# Side-chain replacements in a nanobody against a Nitrosomonas integrase DNA-binding domain protein

The target is an integrase DNA-binding domain-containing protein from Nitrosomonas, and the sequence used may represent a single domain. Its site comprises strands and adjoining loops rich in lysine and arginine.

Target sequence: MLTDTAIRNAKPKDKPYKMADSGGLYLLVKSAGKYWRMHYRYADKRKTLAIGVYPTVNLLSARKKRDEARDLLIKEIDPVLVKAISKQVKKYAHENTFQTIALEWHAKQSATWAESTSLAPI

Starting nanobody: DVQLVESGGGLVQAGGSLRLSCAASGFLLSDYDMYWGRQAPGKGREWVSDIDGDDGDTYYASSVKGRFTISRDNAKNTLYLQMNNLKPEDTALYYCVKEPDPWDPDGGDVWGQGTQVTVSS

Computed backbone of the complex, before any changes:
């Protein structure tokens, strides 16, 4: 089991290393930073979920995210797939918002031209 | 049984290149963190390069960065170390090493027998 003190005092080495908690959760310590990951098995394959970066995601939050991922596994849902779908939904919403603004602008341009065309020669 | 068999060592002039191979058996190489270590005569073991079993990211000791490249072929269950611009200080017995799972409190690294690299000036 990890402690806040152990994580805070963990110093990078030339060789990256892993500090195990429980339930598949571990902290990857490397020169670039400290990264929360979770090992798990799904459909007989070993998989890894990227949880977040310490200290933005602290020990308590990392354990909460681990427990959420474990709840998905109990329901036979792959946490990596859920994370990937969530990213795509956010990307789709952003792109549709931009497309909606562009379509509204185009519709206003078309309506203006259609009114002008109707008045002149349509 | 877990076995690691290194090959590809030899005598090379400074500035030369070698490619080391490590044939793994008894486990899937892609399931574990793997690294190359080395030991010069009369000195302790030194970490050289690491490949993360989870994401395939690679890491290098500062003394070899830019000159050495670690890679793996999962279909052949083989780990490689491409060594370029070799220096006399690279002379050592080179080992392929399998790390245990982080949750195995009794686990230890598994080392191969090593392959000798000798770099003449």
């Amino acid at each position: 089991m990890l402690t806040d003190t152990a994580i805070r005092n963990a110093k990078p080495k030339d060789k990256p290393y892993k500090m195990a908690d429980s339930g598949g959760l571990y902290l990857l310590v490397k020169s670039a930073g400290k990264y929360w990951r979770m090992h798990y098995r799904y459909a007989d394959k070993r998989k890894t979920l990227a949880i977040g970066v310490y200290p933005t995601v602290n020990l308590l939050s990392a354990r909460k995210k681990r427990d959420e991922a474990r709840d998905l596994l109990i329901k036979e849902i792959d946490p990596v797939l859920v994370k990937a779908i969530s990213k795509q939904v956010k990307k789709y919403a952003h792109e549709n918002t931009f497309q909606t603004i562009a379509l509204e602008w185009h519709a206003k341009q078309s309506a203006t031209w259609a009114e002008s065309t109707s008045l002149a020669p349509i | 049984d877990v076995q690691l068999v290194e090959s590809g060592g030899g005598l090379v002039q400074a500035g030369g290149s070698l490619r080391l191979s490590c044939a793994a058996s008894g486990f899937l190489l892609s399931d574990y963190d793997m690294y190359w270590g080395r030991q010069a005569p009369g000195k302790g073991r030194e970490w050289v390069s690491d490949i993360d079993g989870d994401d395939g990211d690679t890491y290098y000791a500062s003394s070899v960065k830019g000159r050495f490249t670690i890679s793996r072929d999962n279909a052949k269950n083989t780990l490689y170390l491409q060594m370029n611009n070799l220096k006399p200080e690279d002379t050592a017995l080179y080992y392929c090493v399998k790390e245990p799972d982080p949750w195995d409190p009794d686990g230890g690294d598994v080392w191969g027998q090593g392959t000798q690299v000798t770099v003449s000036s």

Structures and effects alike come from computational prediction, with nothing measured in a laboratory. Numbering runs sequentially along each chain and follows no antibody scheme. Every replacement is made in the binder, on the best design so far, called the template.

## Contacts across the three CDRs

The variant p.Asp54Ser/p.Tyr59Leu has a strongly negative predicted effect. In the template's CDR2, Asp54 forms a salt bridge with target Lys18 and hydrogen bonds with target Tyr26 and Thr48, while Tyr59 rests against target Pro16 and Lys30. The variant has no reliable pose, and either replacement could be responsible.

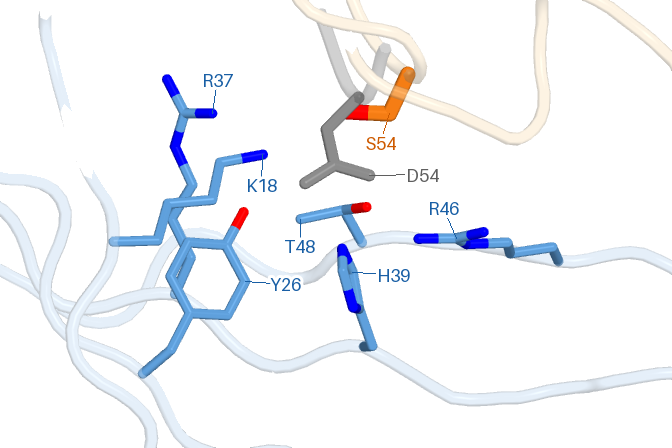
p.Asp54Ser overlaid on the template's pose, with the old side chain gray, the new one orange, and target residues including Lys18, Tyr26 and Thr48 blue. Here and below, any dashes link polar atoms that lie close in one sampled model; the text follows the consensus of the predictions, so the two can differ.

With p.Leu29Phe/p.Trp103Asp, predicted affinity decreases sharply. Binder Leu29 makes no consistent target contact, whereas Trp103 in CDR3 covers target Ala20, Gly24, Tyr26 and His39. Exchanging that broad ring for a small acid is the likelier cause, although the variant cannot be placed with confidence and the replacements are not separated.

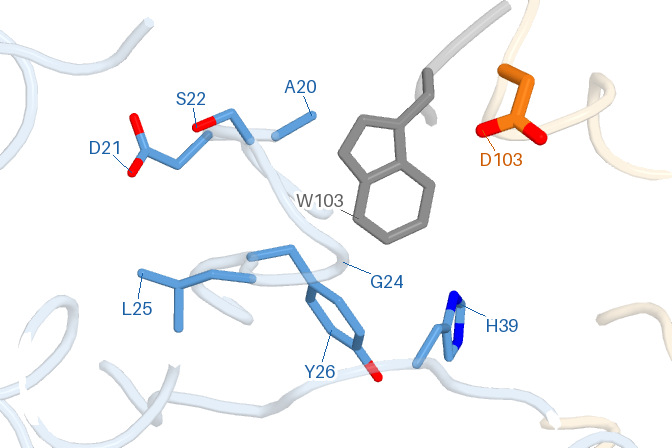
p.Trp103Asp overlaid on the template's pose, beside target Ala20, Gly24, Tyr26 and His39.

The single replacement p.Asp33Gln is expected to give a much weaker binder. Asp33 in CDR1 pairs with target Lys18, and with glutamine no dependable complex emerges. The amide is neutral and longer, which suggests that charge, reach or both matter here.

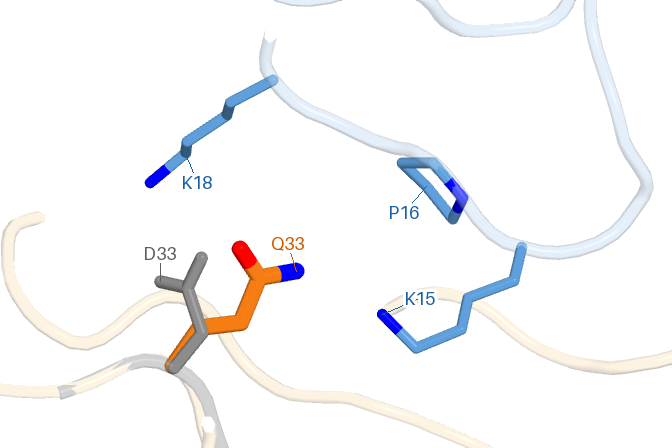
p.Asp33Gln superimposed on the template's pose, with target Lys15, Pro16 and Lys18.

For p.Glu99Lys/p.Trp103Ser, the predicted effect is large and negative. CDR3 gives up both its tryptophan ring and the acid that pairs with target Lys15. The new lysine may also repel that residue, but the pose is too uncertain to tell.

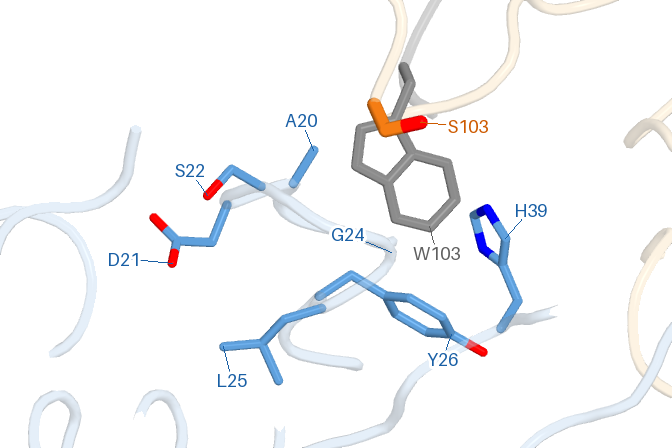
p.Trp103Ser with target Ala20, Gly24, Tyr26 and His39.

In CDR1, p.Asp31Arg/p.Tyr35Phe greatly decreases predicted affinity. Binder Asp31 makes a backbone hydrogen bond to target Arg46, and binder Tyr35 lies against target Lys15. Placing one arginine near another may be unfavorable, though without a settled pose the lost tyrosine hydroxyl cannot be discounted.

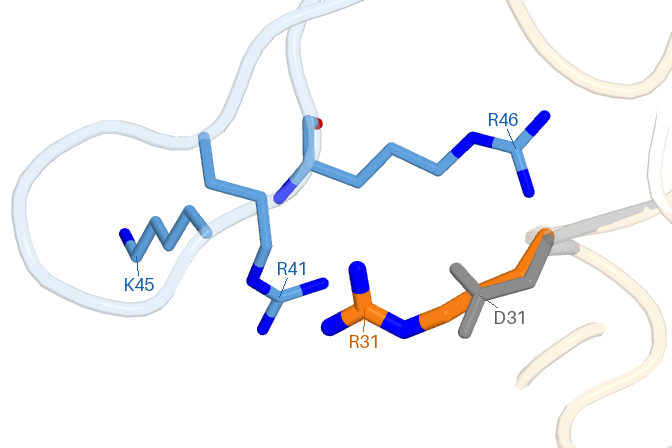
p.Asp31Arg overlaid on the template's pose, near target Arg41, Lys45 and Arg46.

The variant p.Tyr59Arg/p.Glu99His is expected to be a far weaker binder. It removes a ring that hydrogen-bonds to target Lys30 and the acid facing target Lys15, and it adopts no well-defined pose. Both replacements make the binder less negative, which probably suits this basic surface poorly.

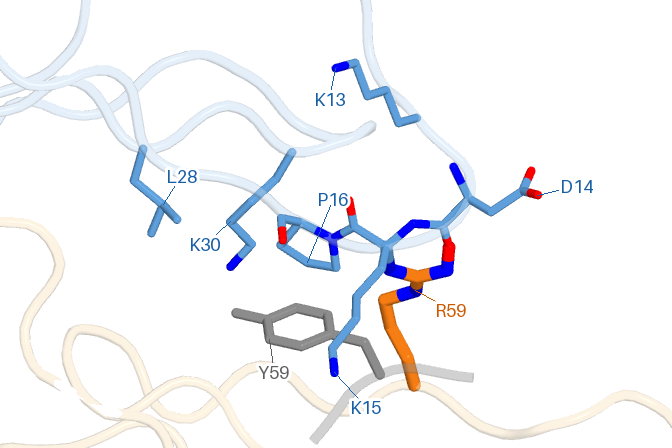
p.Tyr59Arg with target Lys15, Pro16, Leu28 and Lys30.

## Around target Lys15 and Lys18

Predicted affinity increases with p.Tyr35Trp/p.Asp101Gln. Binder Trp35 lies against target Lys15 as the tyrosine did, while Gln101 in CDR3 only grazes target Arg46, the former salt-bridge partner of Asp101. Binder Trp103 also loses contact with target Ala20, Asp21 and Gly24. The larger indole may cover the lysine's aliphatic stem better, but the contacts alone do not explain the gain. This variant becomes the template.

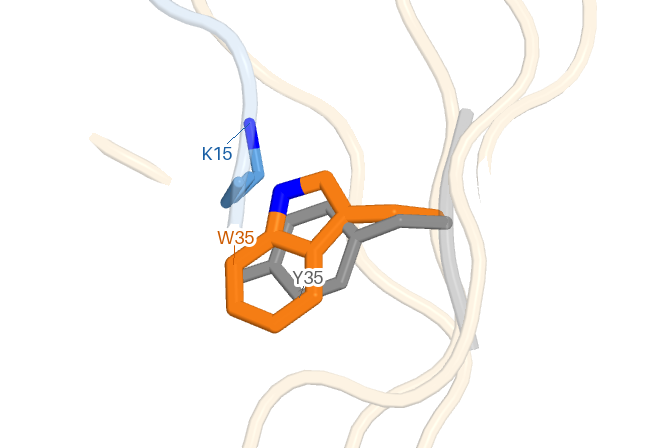
p.Tyr35Trp beside target Lys15.

On its own, p.Asp54Ser has a strongly negative predicted effect. Serine cannot reproduce the aspartate's salt bridge to target Lys18 and is probably too short to span target Tyr26 and Thr48. No reliable pose results, so this replacement could have been enough to account for the earlier loss with p.Asp54Ser/p.Tyr59Leu.

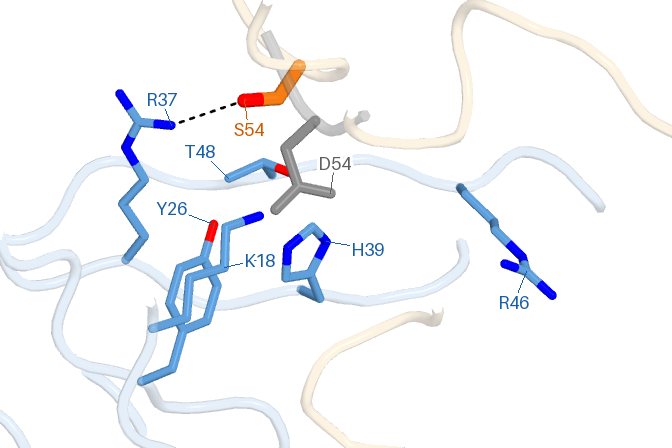
p.Asp54Ser among target Lys18, Tyr26, His39 and Thr48.

With p.Trp35Tyr/p.Glu99Lys, the nanobody is expected to be a much weaker binder. Both positions face target Lys15 in the template, and the variant's placement is unresolved. Charge reversal is a plausible cause, since every variant lacking binder Glu99 fares badly, but each also carries a second replacement.

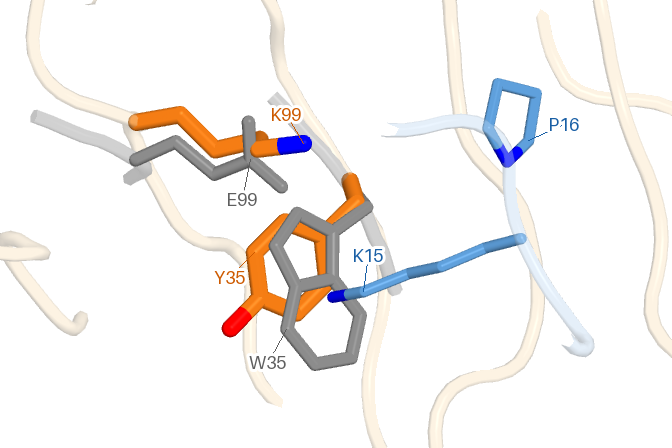
p.Trp35Tyr/p.Glu99Lys with target Lys15 and Pro16.

For p.Asp50Tyr in CDR2, the predicted effect is positive. A salt bridge to target Lys15 gives way to ring packing against target Lys15 and Pro16. Because binder Glu99 already offers that lysine a countercharge, an aromatic surface may be worth more here than another acid. Tyr50 is carried forward in the template.

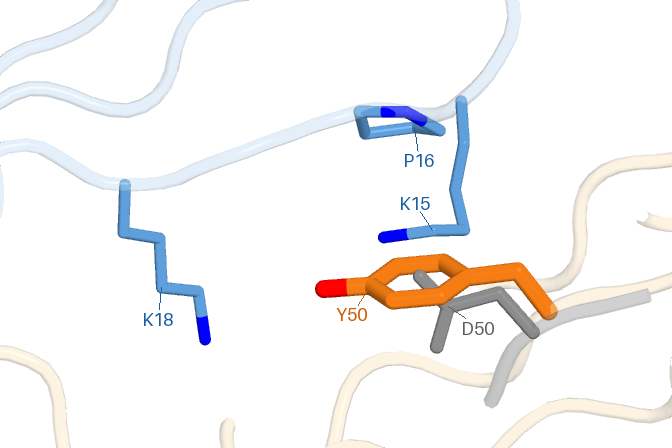
p.Asp50Tyr with target Lys15, Pro16 and Lys18.

The double reversion p.Trp35Tyr/p.Tyr50Asp decreases predicted affinity sharply. Binder Tyr35 still touches target Lys15, and Asp50 recovers its salt bridge. Binder Trp47, in the framework, gains contact with target Pro16, and binder Asp54 gains a hydrogen bond to target Thr48. These gains apparently do not make up for the reduced aromatic cover around the lysine.

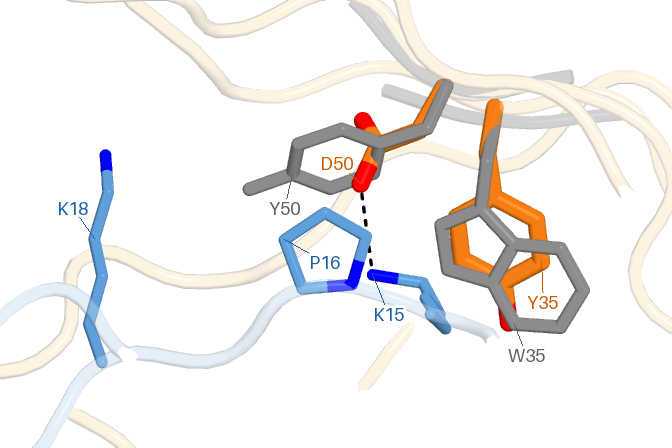
p.Trp35Tyr/p.Tyr50Asp beside target Lys15, Pro16 and Lys18.

The variant p.Tyr50Asp/p.Gly53Ala is expected to be a weaker binder. Binder Asp50 again pairs with target Lys15 and binder Trp47 meets target Pro16, while the new alanine just brushes target Arg46. The loss is smaller than when Trp35 is also reverted, consistent with both rings contributing, although the alanine complicates the comparison.

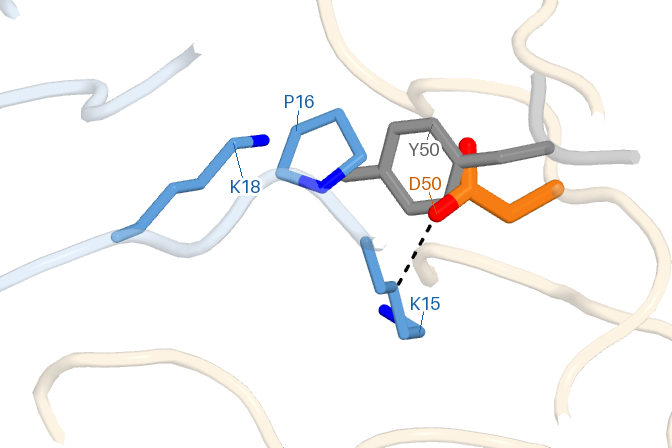
p.Tyr50Asp with target Lys15, Pro16 and Lys18.

For p.Asp33Asn/p.Trp35Phe, the predicted effect is strongly negative. Binder Asn33 keeps a hydrogen bond to target Lys18 but loses the charge pairing, and Phe35 scarcely reaches target Lys15. New links from binder Asp54 to target Thr48 and from binder Asp57 to target Lys30 do not compensate. Together with p.Asp33Gln, this points to a need for charge at position 33, though the smaller ring may share the blame.

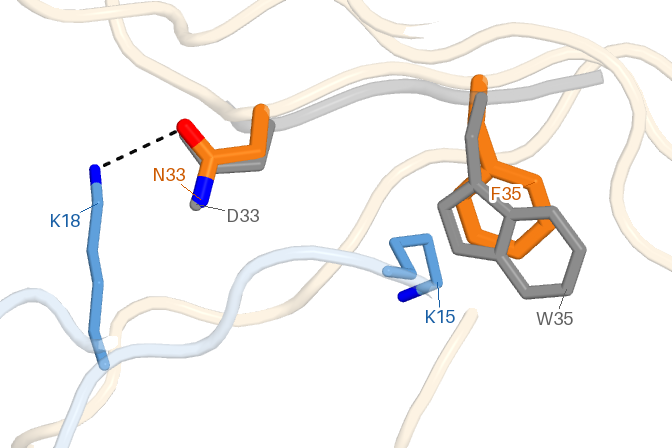
p.Asp33Asn/p.Trp35Phe with target Lys15 and Lys18.

## The strand surface around target Tyr26 and His39

With p.Gln101Asp/p.Pro102Ile in CDR3, predicted affinity increases. Binder Asp101 restores the salt bridge to target Arg46. Where proline lay against target Lys18 alone, Ile102 also reaches target Ala20, Tyr26 and His39, and neighboring binder Trp103 regains packing against target Ala20, Gly24 and Tyr26. The branched side chain plausibly fills this partly nonpolar patch better, but its share cannot be separated from that of the restored charge. Both replacements enter the template.

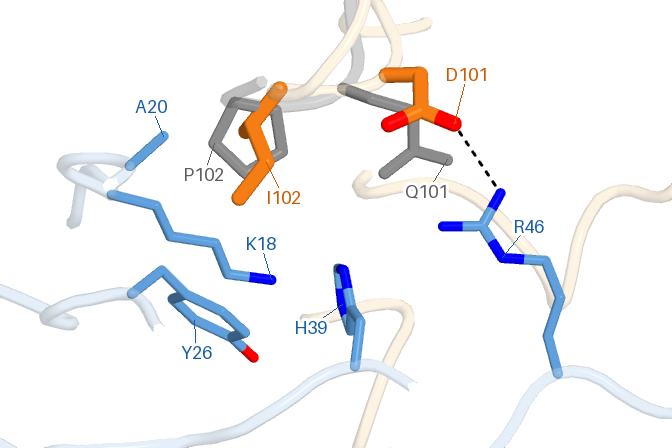
p.Gln101Asp/p.Pro102Ile with target Lys18, Ala20, Tyr26, His39 and Arg46.

The variant p.Asp54Ser/p.Tyr59Asp is expected to be a far weaker binder. Binder Asp54 engages target Lys18, Tyr26, His39 and Thr48, whereas serine retains only the hydrogen bond to Thr48. Binder Asp59 still touches target Pro16, now joined by binder Trp47, but loses target Lys30. The result agrees with p.Asp54Ser alone, leaving the cost at position 59 unknown.

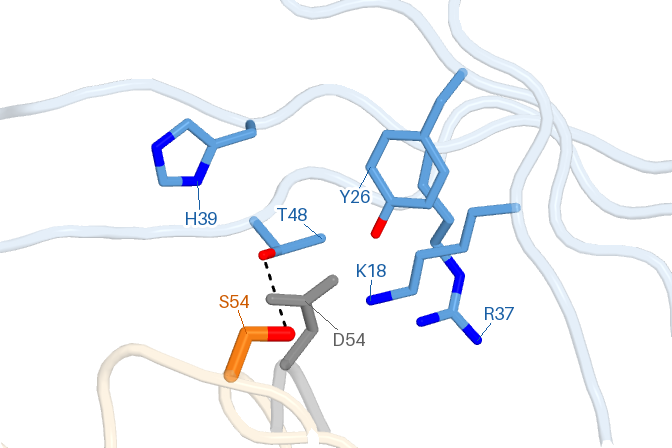
p.Asp54Ser with target Lys18, Tyr26, Arg37, His39 and Thr48.

## The whole interface

The best design is the template produced by p.Gln101Asp/p.Pro102Ile. It differs from the start by p.Tyr35Trp/p.Asp50Tyr/p.Pro102Ile, has a confidently modelled interface, and is expected to be a much stronger binder than the starting nanobody.

Final nanobody: DVQLVESGGGLVQAGGSLRLSCAASGFLLSDYDMWWGRQAPGKGREWVSYIDGDDGDTYYASSVKGRFTISRDNAKNTLYLQMNNLKPEDTALYYCVKEPDIWDPDGGDVWGQGTQVTVSS

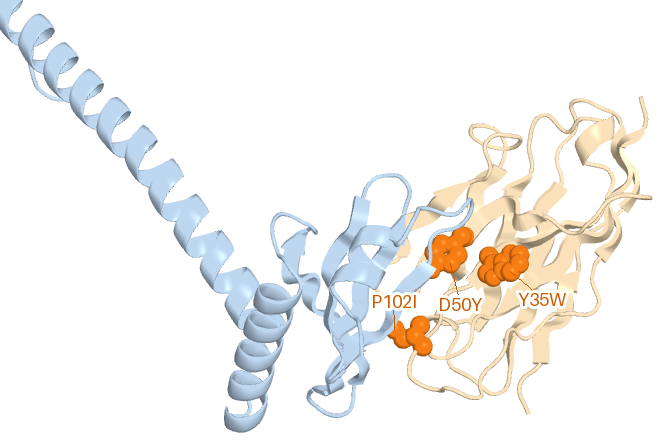
The final complex, with the target pale blue, the binder pale orange, and the side chains from p.Tyr35Trp/p.Asp50Tyr/p.Pro102Ile as orange spheres.

The predictions favor a binder that meets this basic site with acids and surrounds them with bulky packing groups. Binder Asp33 and Asp54, both paired with target Lys18, have the clearest support among the acids, since replacing either alone is very costly. Binder Glu99 and Asp101 pair with target Lys15 and Arg46, respectively, but are only varied alongside other positions. Binder Asp52 and Asp55 engage target Arg37 and remain untested.

Around target Lys15 and Pro16, the predictions favor aromatic side chains on the binder: tyrosine over aspartate at 50, probably tryptophan at 35, and a retained Tyr59 reaching target Lys30. Over target Ala20, Tyr26 and His39, they favor the hydrophobic bulk of binder Ile102 and Trp103. They argue against neutralizing the acids at 33 and 54 and, less directly, against adding positive charge at 31, 59 or 99 or putting a small polar residue at 103.